Changes to a minibinder against an anti-sigma factor antagonist

A phenylalanine stood out among the leucines and basic residues of a largely helical site on the target, an anti-sigma factor antagonist from Succinivibrionaceae. The binder was a 74-residue minibinder. All structures and binding effects here were computed, and would need experiments to confirm them.

Target sequence: MQVTTSKLENKTLFAIDGRIDATTAPQLENTMLGKTQEASEAVLVDFSNVEYISSAGLRTMLKLAKLCNSKKLALRLFGLKPNVLEVFKVSGFSGIIKINADLNEALSSL

Starting binder: SEEEKKIFAEIAKKKLKIFYEDLEEAKENGEDDPEVDGVMSAFDYVQEVIKKNPSAKEVAKKAFQELLIKVLRN

Structure prediction before any mutation:
């Protein structure tokens, strides 16, 4: 699992590649929460290369959502593959975290 | 309905118990966000309830979403 951080205008973009499970979630968490401390305006998370997410991954996303809320940052996930999107839907997480089809939709929602 | 209210109340009661038990465990383990850990333990309980009682799926999901909202607002 790899996570890259980039800046898109005044927004922070995380791109995740691979599986998010109990063994990979700590690295993802440390990177996203650390970089989000310095973020402004919005945090965008690209899931287009995410193959799988476990409950450990949902925990990480909840921590990110809580941090973004406390800092009044918009949070958008996008590009979720159908199997990953279903995990968010059946767990109830899609009701509290905004998910868009792609980057352009995420940017338009801000 | 009264049956749906009873199922919701039982889920909420068990969720709360699990939340407090895991909050104490997270504190002892030095976790940096005990509320998130407690929520995730309650998540595991809710998934077990749905597995055993598929008809309670929507009620269980709604009860868990209310807990999620509370954690985000704090």
């Amino acid at each position: 699992m790899q996570v890259t951080t980039s800046k898109l205008e005044n927004k922070t973009l995380f791109a995740i590649d691979g599986r998010i499970d109990a063994t990979t979630a700590p690295q993802l968490e440390n990177t996203m929460l650390g970089k989000t401390q310095e973020a402004s305006e919005a945090v965008l998370v690209d899931f287009s290369n995410v193959e799988y997410i476990s409950s450990a991954g949902l925990r990480t996303m909840l921590k990110l959502a809580k941090l973004c809320n406390s800092k009044k940052l918009a949070l958008r996930l996008f590009g979720l593959k159908p199997n990953v999107l279903e995990v968010f839907k059946v767990s109830g997480f899609s009701g509290i975290i905004k998910i868009n089809a792609d980057l352009n939709e995420a940017l338009s929602s801000l | 309905s009264e049956e749906e209210k009873k199922i919701f109340a039982e889920i909420a009661k068990k969720k709360l118990k699990i939340f407090y038990e895991d909050l104490e465990e997270a504190k002892e383990n030095g976790e940096d966000d005990p509320e998130v850990d407690g929520v995730m333990s309650a998540f595991d309980y809710v998934q077990e309830v749905i597995k055993k009682n598929p008809s309670a799926k929507e009620v269980a999901k709604k009860a868990f979403q209310e807990l999620l909202i509370k954690v985000l607002r704090n």

Round 1 made the change L72M in helix 3 of the starting binder, which had no reliable placement on the target and so no contacts to assign. Given L72M, the model expected essentially unaltered binding. Methionine left the placement just as uncertain, and the change was dropped.

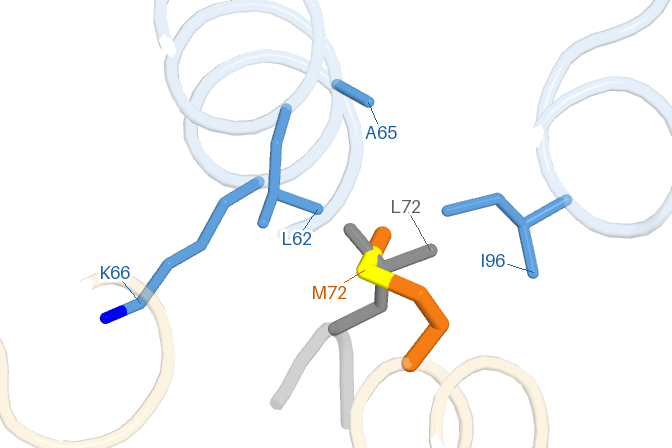
L72M beside target L62, A65, K66 and I96, with the old side chain in gray, the new one in orange and target residues in blue. Throughout, dashed lines are the polar contacts of just the one model drawn; the description keeps to bonds found in a majority of the models.

Round 2 tried D33E in a binder loop, again with no known partners. On this prediction, D33E would make binding little different. The longer acidic side chain did not settle the pose, and the starting design stayed.

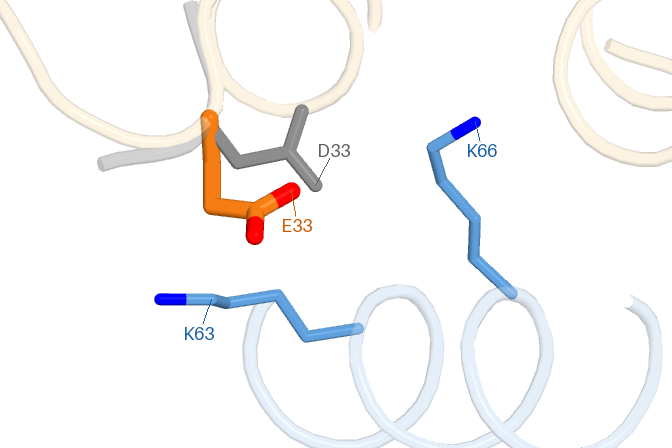
D33E with target K63 and K66.

Round 3 combined V39A in helix 2 with I69K and L72I in helix 3 of the still unplaced binder. With these changes, the complex was predicted to form more readily, and this became the best design so far. A defined pose appeared, with binder I72 against target L62, A65, N69 and I96 and a backbone hydrogen bond to N69. Binder K69 rested on target I96, while binder A39 only grazed target L62. The fit of isoleucine to a mostly nonpolar patch was a plausible cause, but none of the changes was tested alone.

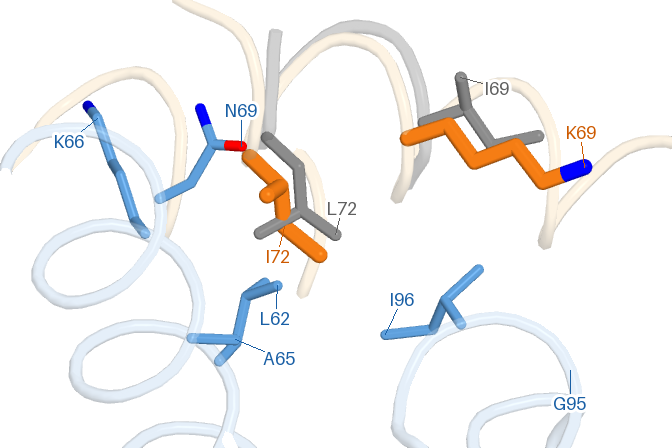
L72I and I69K with target L62, A65, K66, N69, G95 and I96.

Round 4 tested E31Y at a loop position with no lasting target contact. The computed verdict was roughly neutral for binding. The tyrosine merely brushed target K63, probably burying too little surface to matter, and was not kept.

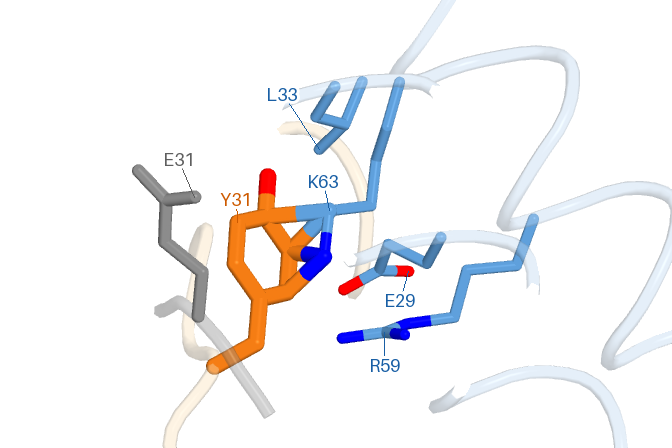
E31Y with target E29, L33, R59 and K63.

Round 5 made V71F in helix 3, where the valine lay against target L62. Introducing V71F sharply lowered the predicted affinity. The binder could no longer be placed reliably, suggesting that the space beside target L62 suited a small branched side chain but not an aromatic ring. Valine stayed.

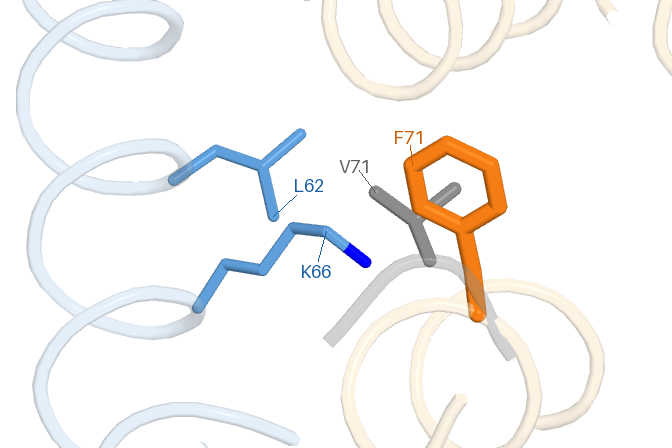
V71F with target L62 and K66.

Round 6 evaluated D33A, removing a loop salt bridge to target K66. This binder was modelled to bind about as strongly as the best design so far. The alanine skimmed target K63, while target K66 gained packing from binder E35 and backbone hydrogen bonds from binder V71 and N74. These may have made up for the lost bridge. The change was set aside.

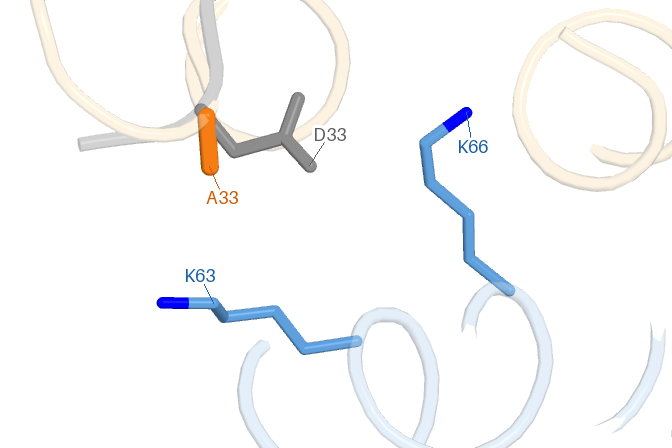
D33A with target K63 and K66.

Round 7 tried L68I in helix 3, where the leucine nestled among target L62, F93 and I96. Given L68I, the model expected diminished binding. Isoleucine kept target L62 and I96 but missed F93. Binder K69 and I72 also lost target I96, binder V71 lost target L62, and binder D32 came near the like charge of target E29. Branching closer to the backbone probably disturbed how the whole helix sat, and leucine was retained.

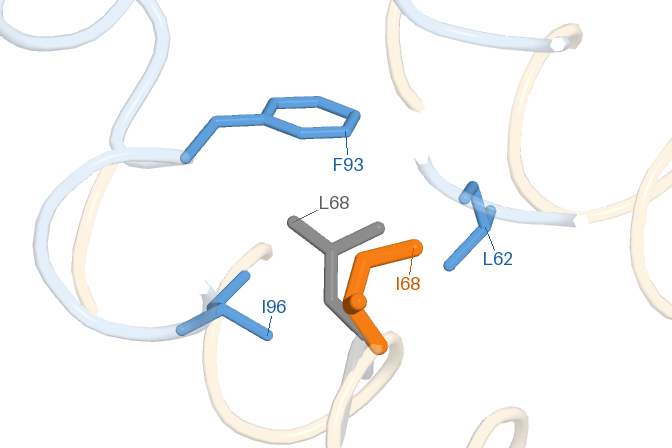
L68I with target L62, F93 and I96.

Round 8 combined A26G, M40Q and L68R. Binder A26 in helix 1 had no regular target partner, M40 in helix 2 lay on target S55, L58 and R59, and binder L68 met target L62, F93 and I96. On this prediction, the changes would make binding much weaker, and they were discarded. No dependable pose remained. A charge in the nonpolar patch, a polar replacement for methionine and a helix-loosening glycine could each have contributed.

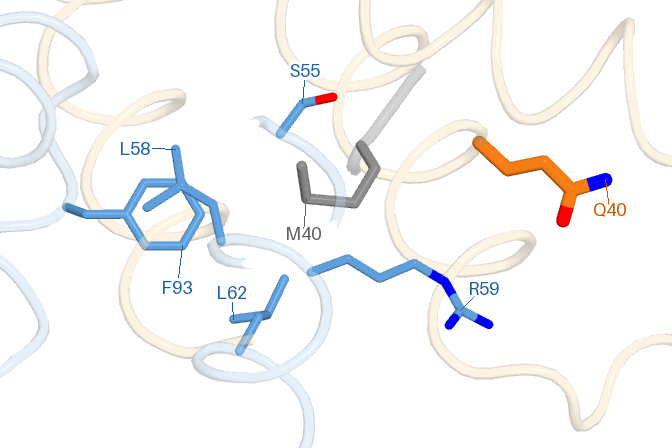
M40Q with target S55, L58, R59, L62 and F93, the variant overlaid on the earlier design's pose.

Round 9 made E31L, replacing the loop glutamate that had no consistent target contact. With E31L, the complex was expected to form about as readily. Leucine found no partner either, although binder D32 gained a salt bridge to target K63. As with tyrosine, the side chain here seemed to matter little, and glutamate stayed.

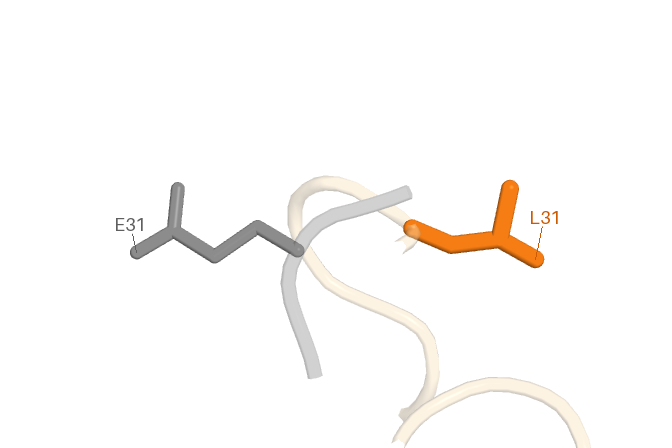
E31L with the old binder overlaid on the new pose and no target residue near enough to draw.

Round 10 tested D37T in helix 2, where the aspartate formed a salt bridge with target R59. The computed verdict was strongly stabilizing for binding, and the change was carried forward. Threonine hydrogen-bonded to target R59, and binder D32 bridged to target K63. That bridge had also appeared in round 9 without benefit, so it was unlikely to explain the gain alone. A small neutral partner may have fitted better beside the arginine, though the contacts did not settle why.

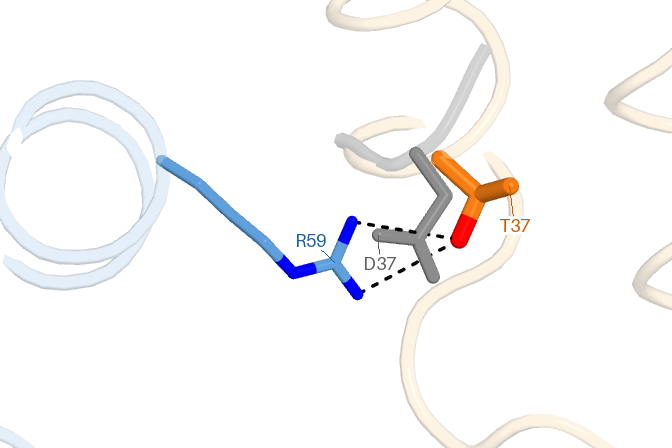
D37T with target R59.

Round 11 made K15Q in helix 1, where the lysine had no sustained contact with the target. Introducing K15Q greatly raised the predicted affinity, giving a new best design so far. Glutamine made no lasting contact either, so the interface did not explain the result. An effect on the binder's own fold or net charge was possible.

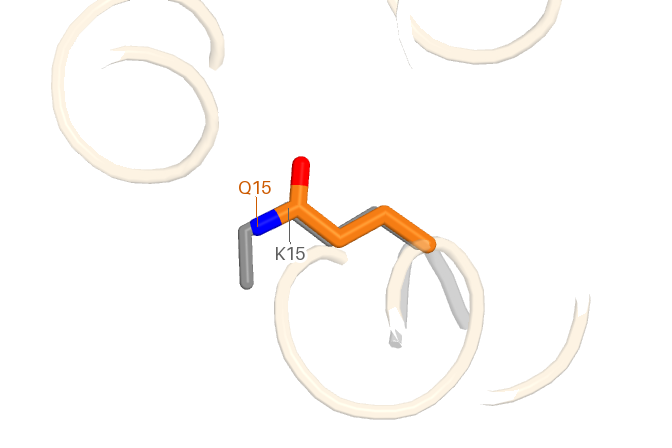
K15Q, with no target residue close enough to show.

Round 12 combined Y45V in helix 2 with K61A and R73Q in helix 3. Binder Y45 had no stable target contact, binder K61 hydrogen-bonded to the backbone of target K89 and leaned on V90, and binder R73 grazed target N69. This variant was modelled to bind far more weakly than the best design so far and was dropped.

Binder A61 only brushed target K89, V90 and G92, while the other two positions were as uninvolved as before. New packing of binder D33 on target K63 and binder Q65 on target G95 did not compensate. Losing the lysine's contacts may have hurt, as may placing valine, a poor helix former, in helix 2, but the effects could not be separated.

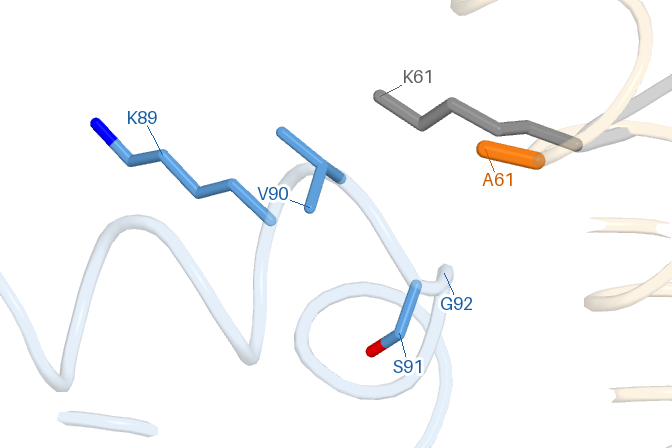
K61A with target K89, V90, S91 and G92.

Round 13 tried K5E, reversing a helix 1 charge that had no steady partner on the target. Given K5E, the model expected nearly unaltered binding. Glutamate also stayed out of the interface and was not adopted. Simply making the binder more negative therefore seemed an incomplete explanation for round 11.

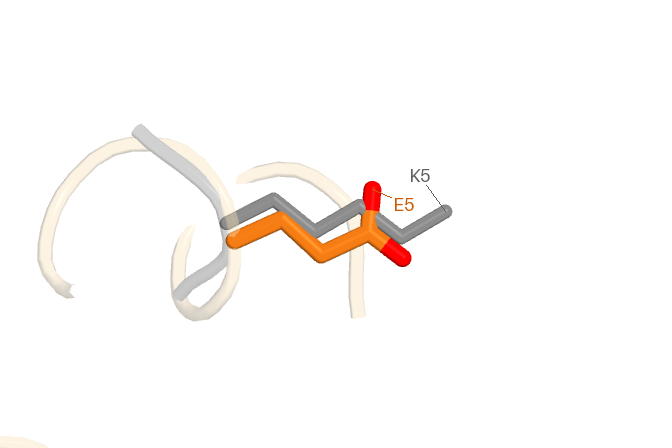
K5E, with no target residue within drawing range.

Round 14 made E2S at the start of helix 1, where the glutamate did not engage the target. On this prediction, E2S would leave binding much the same. Serine was equally uninvolved, the likely reason, and was not kept.

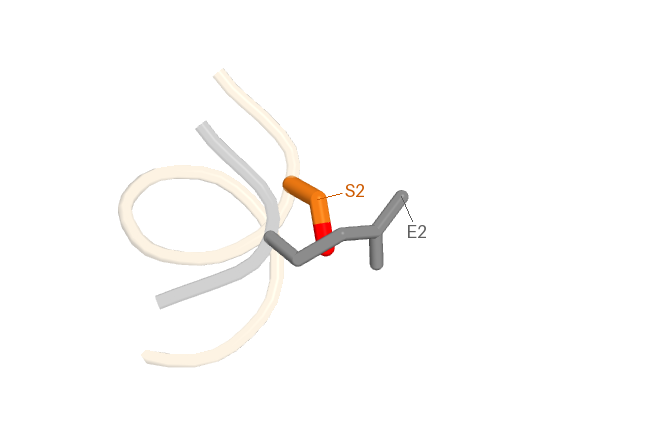
E2S, with no target residue near enough to appear.

Round 15 tested M40Q alone, with the methionine now resting on target S55 and R59. With this change, the complex was predicted to form far less readily. Glutamine hydrogen-bonded to target R59 but lost the packing, and one polar bond apparently could not replace buried nonpolar surface. Methionine stayed, and the result suggested that M40Q had contributed to the loss in round 8.

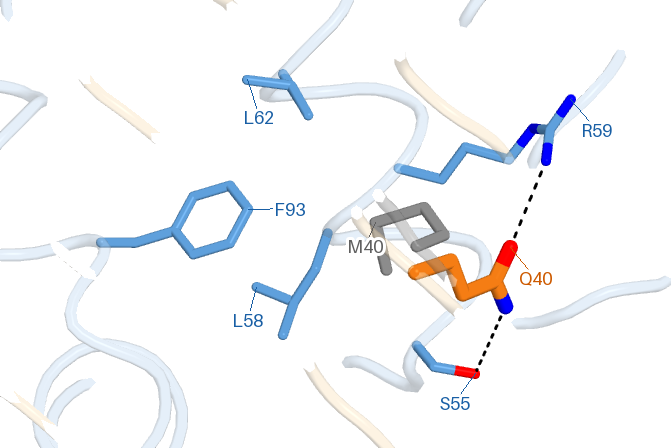
M40Q with target S55, L58, R59, L62 and F93.

Round 16 combined A9R, F43H and K61A. Binder A9 in helix 1 had no persistent target contact, F43 in helix 2 lay against target L58, S91 and F93, and binder K61 held target V90 and the K89 backbone. The computed verdict was about neutral for binding, and the changes were not carried forward.

Binder R9 found no partner, H43 kept target L58 and S91 but lost F93, and binder A61 skimmed target K89, V90 and G92. Binder Q65 lost its hold on target G92. In exchange, binder M40 reached target L58, binder Q47 hydrogen-bonded to the target V90 backbone, and binder K57 formed a salt bridge with target E86. These gains may have offset the losses, so K61A could not be assumed to explain round 12 by itself.

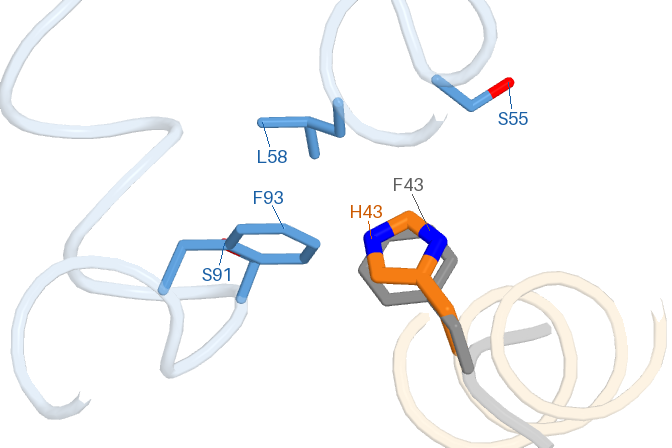
F43H with target S55, L58, S91 and F93.

Round 17 made R73N near the end of helix 3, where the arginine lightly touched target N69. Introducing R73N kept the predicted affinity about level. Asparagine made the same glancing contact, consistent with a peripheral position, and arginine stayed.

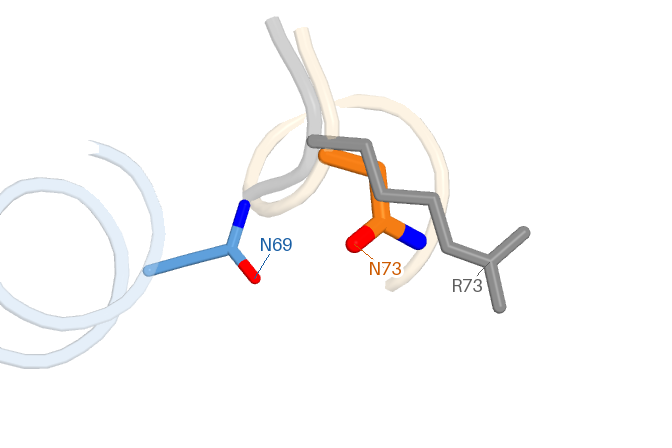
R73N with target N69.

The best design overall came from round 11. It carried K15Q, D37T, V39A, I69K and L72I, had a confidently modelled interface, and was predicted to bind far better than the start.

Final binder: SEEEKKIFAEIAKKQLKIFYEDLEEAKENGEDDPEVTGAMSAFDYVQEVIKKNPSAKEVAKKAFQELLKKVIRN

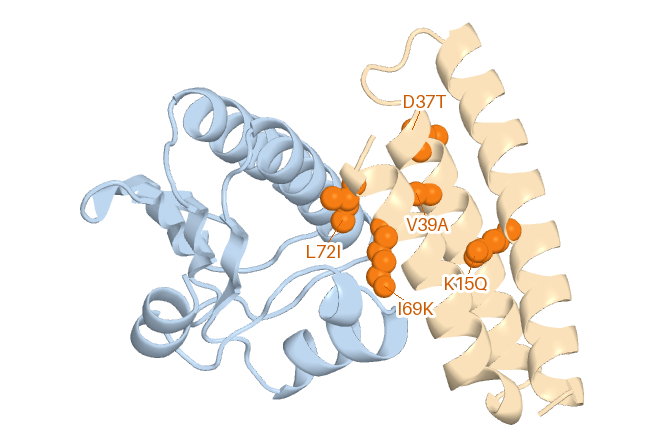
The final complex, with the target in pale blue, the binder in pale orange and side chains that differ from the start as orange spheres.

The predictions favored a binder that covered target L58, L62, F93 and I96 with closely fitting nonpolar side chains from two helices. On binder helix 3, that meant leucine at 68, a compact valine at 71 and isoleucine at 72, although I72 arrived together with A39 and K69. Binder F64 added contact with target F93. On helix 2, the predictions favored methionine at 40 and threonine over aspartate at 37, beside target R59, with binder V36 and F43 extending the packing.

At the edges, binder D33 and E35 paired with target K66, and binder K61 and Q65 bonded to target backbone, though several of these links appeared replaceable. Glutamine at binder position 15 was favored for reasons the contacts did not reveal, while positions 2, 5, 31, 33 and 73 tolerated what was tried. The predictions argued against a bulky ring at 71, isoleucine at 68 and a polar glutamine at 40. Arginine at 68 and valine at 45 were also suspect, but were seen only in combinations.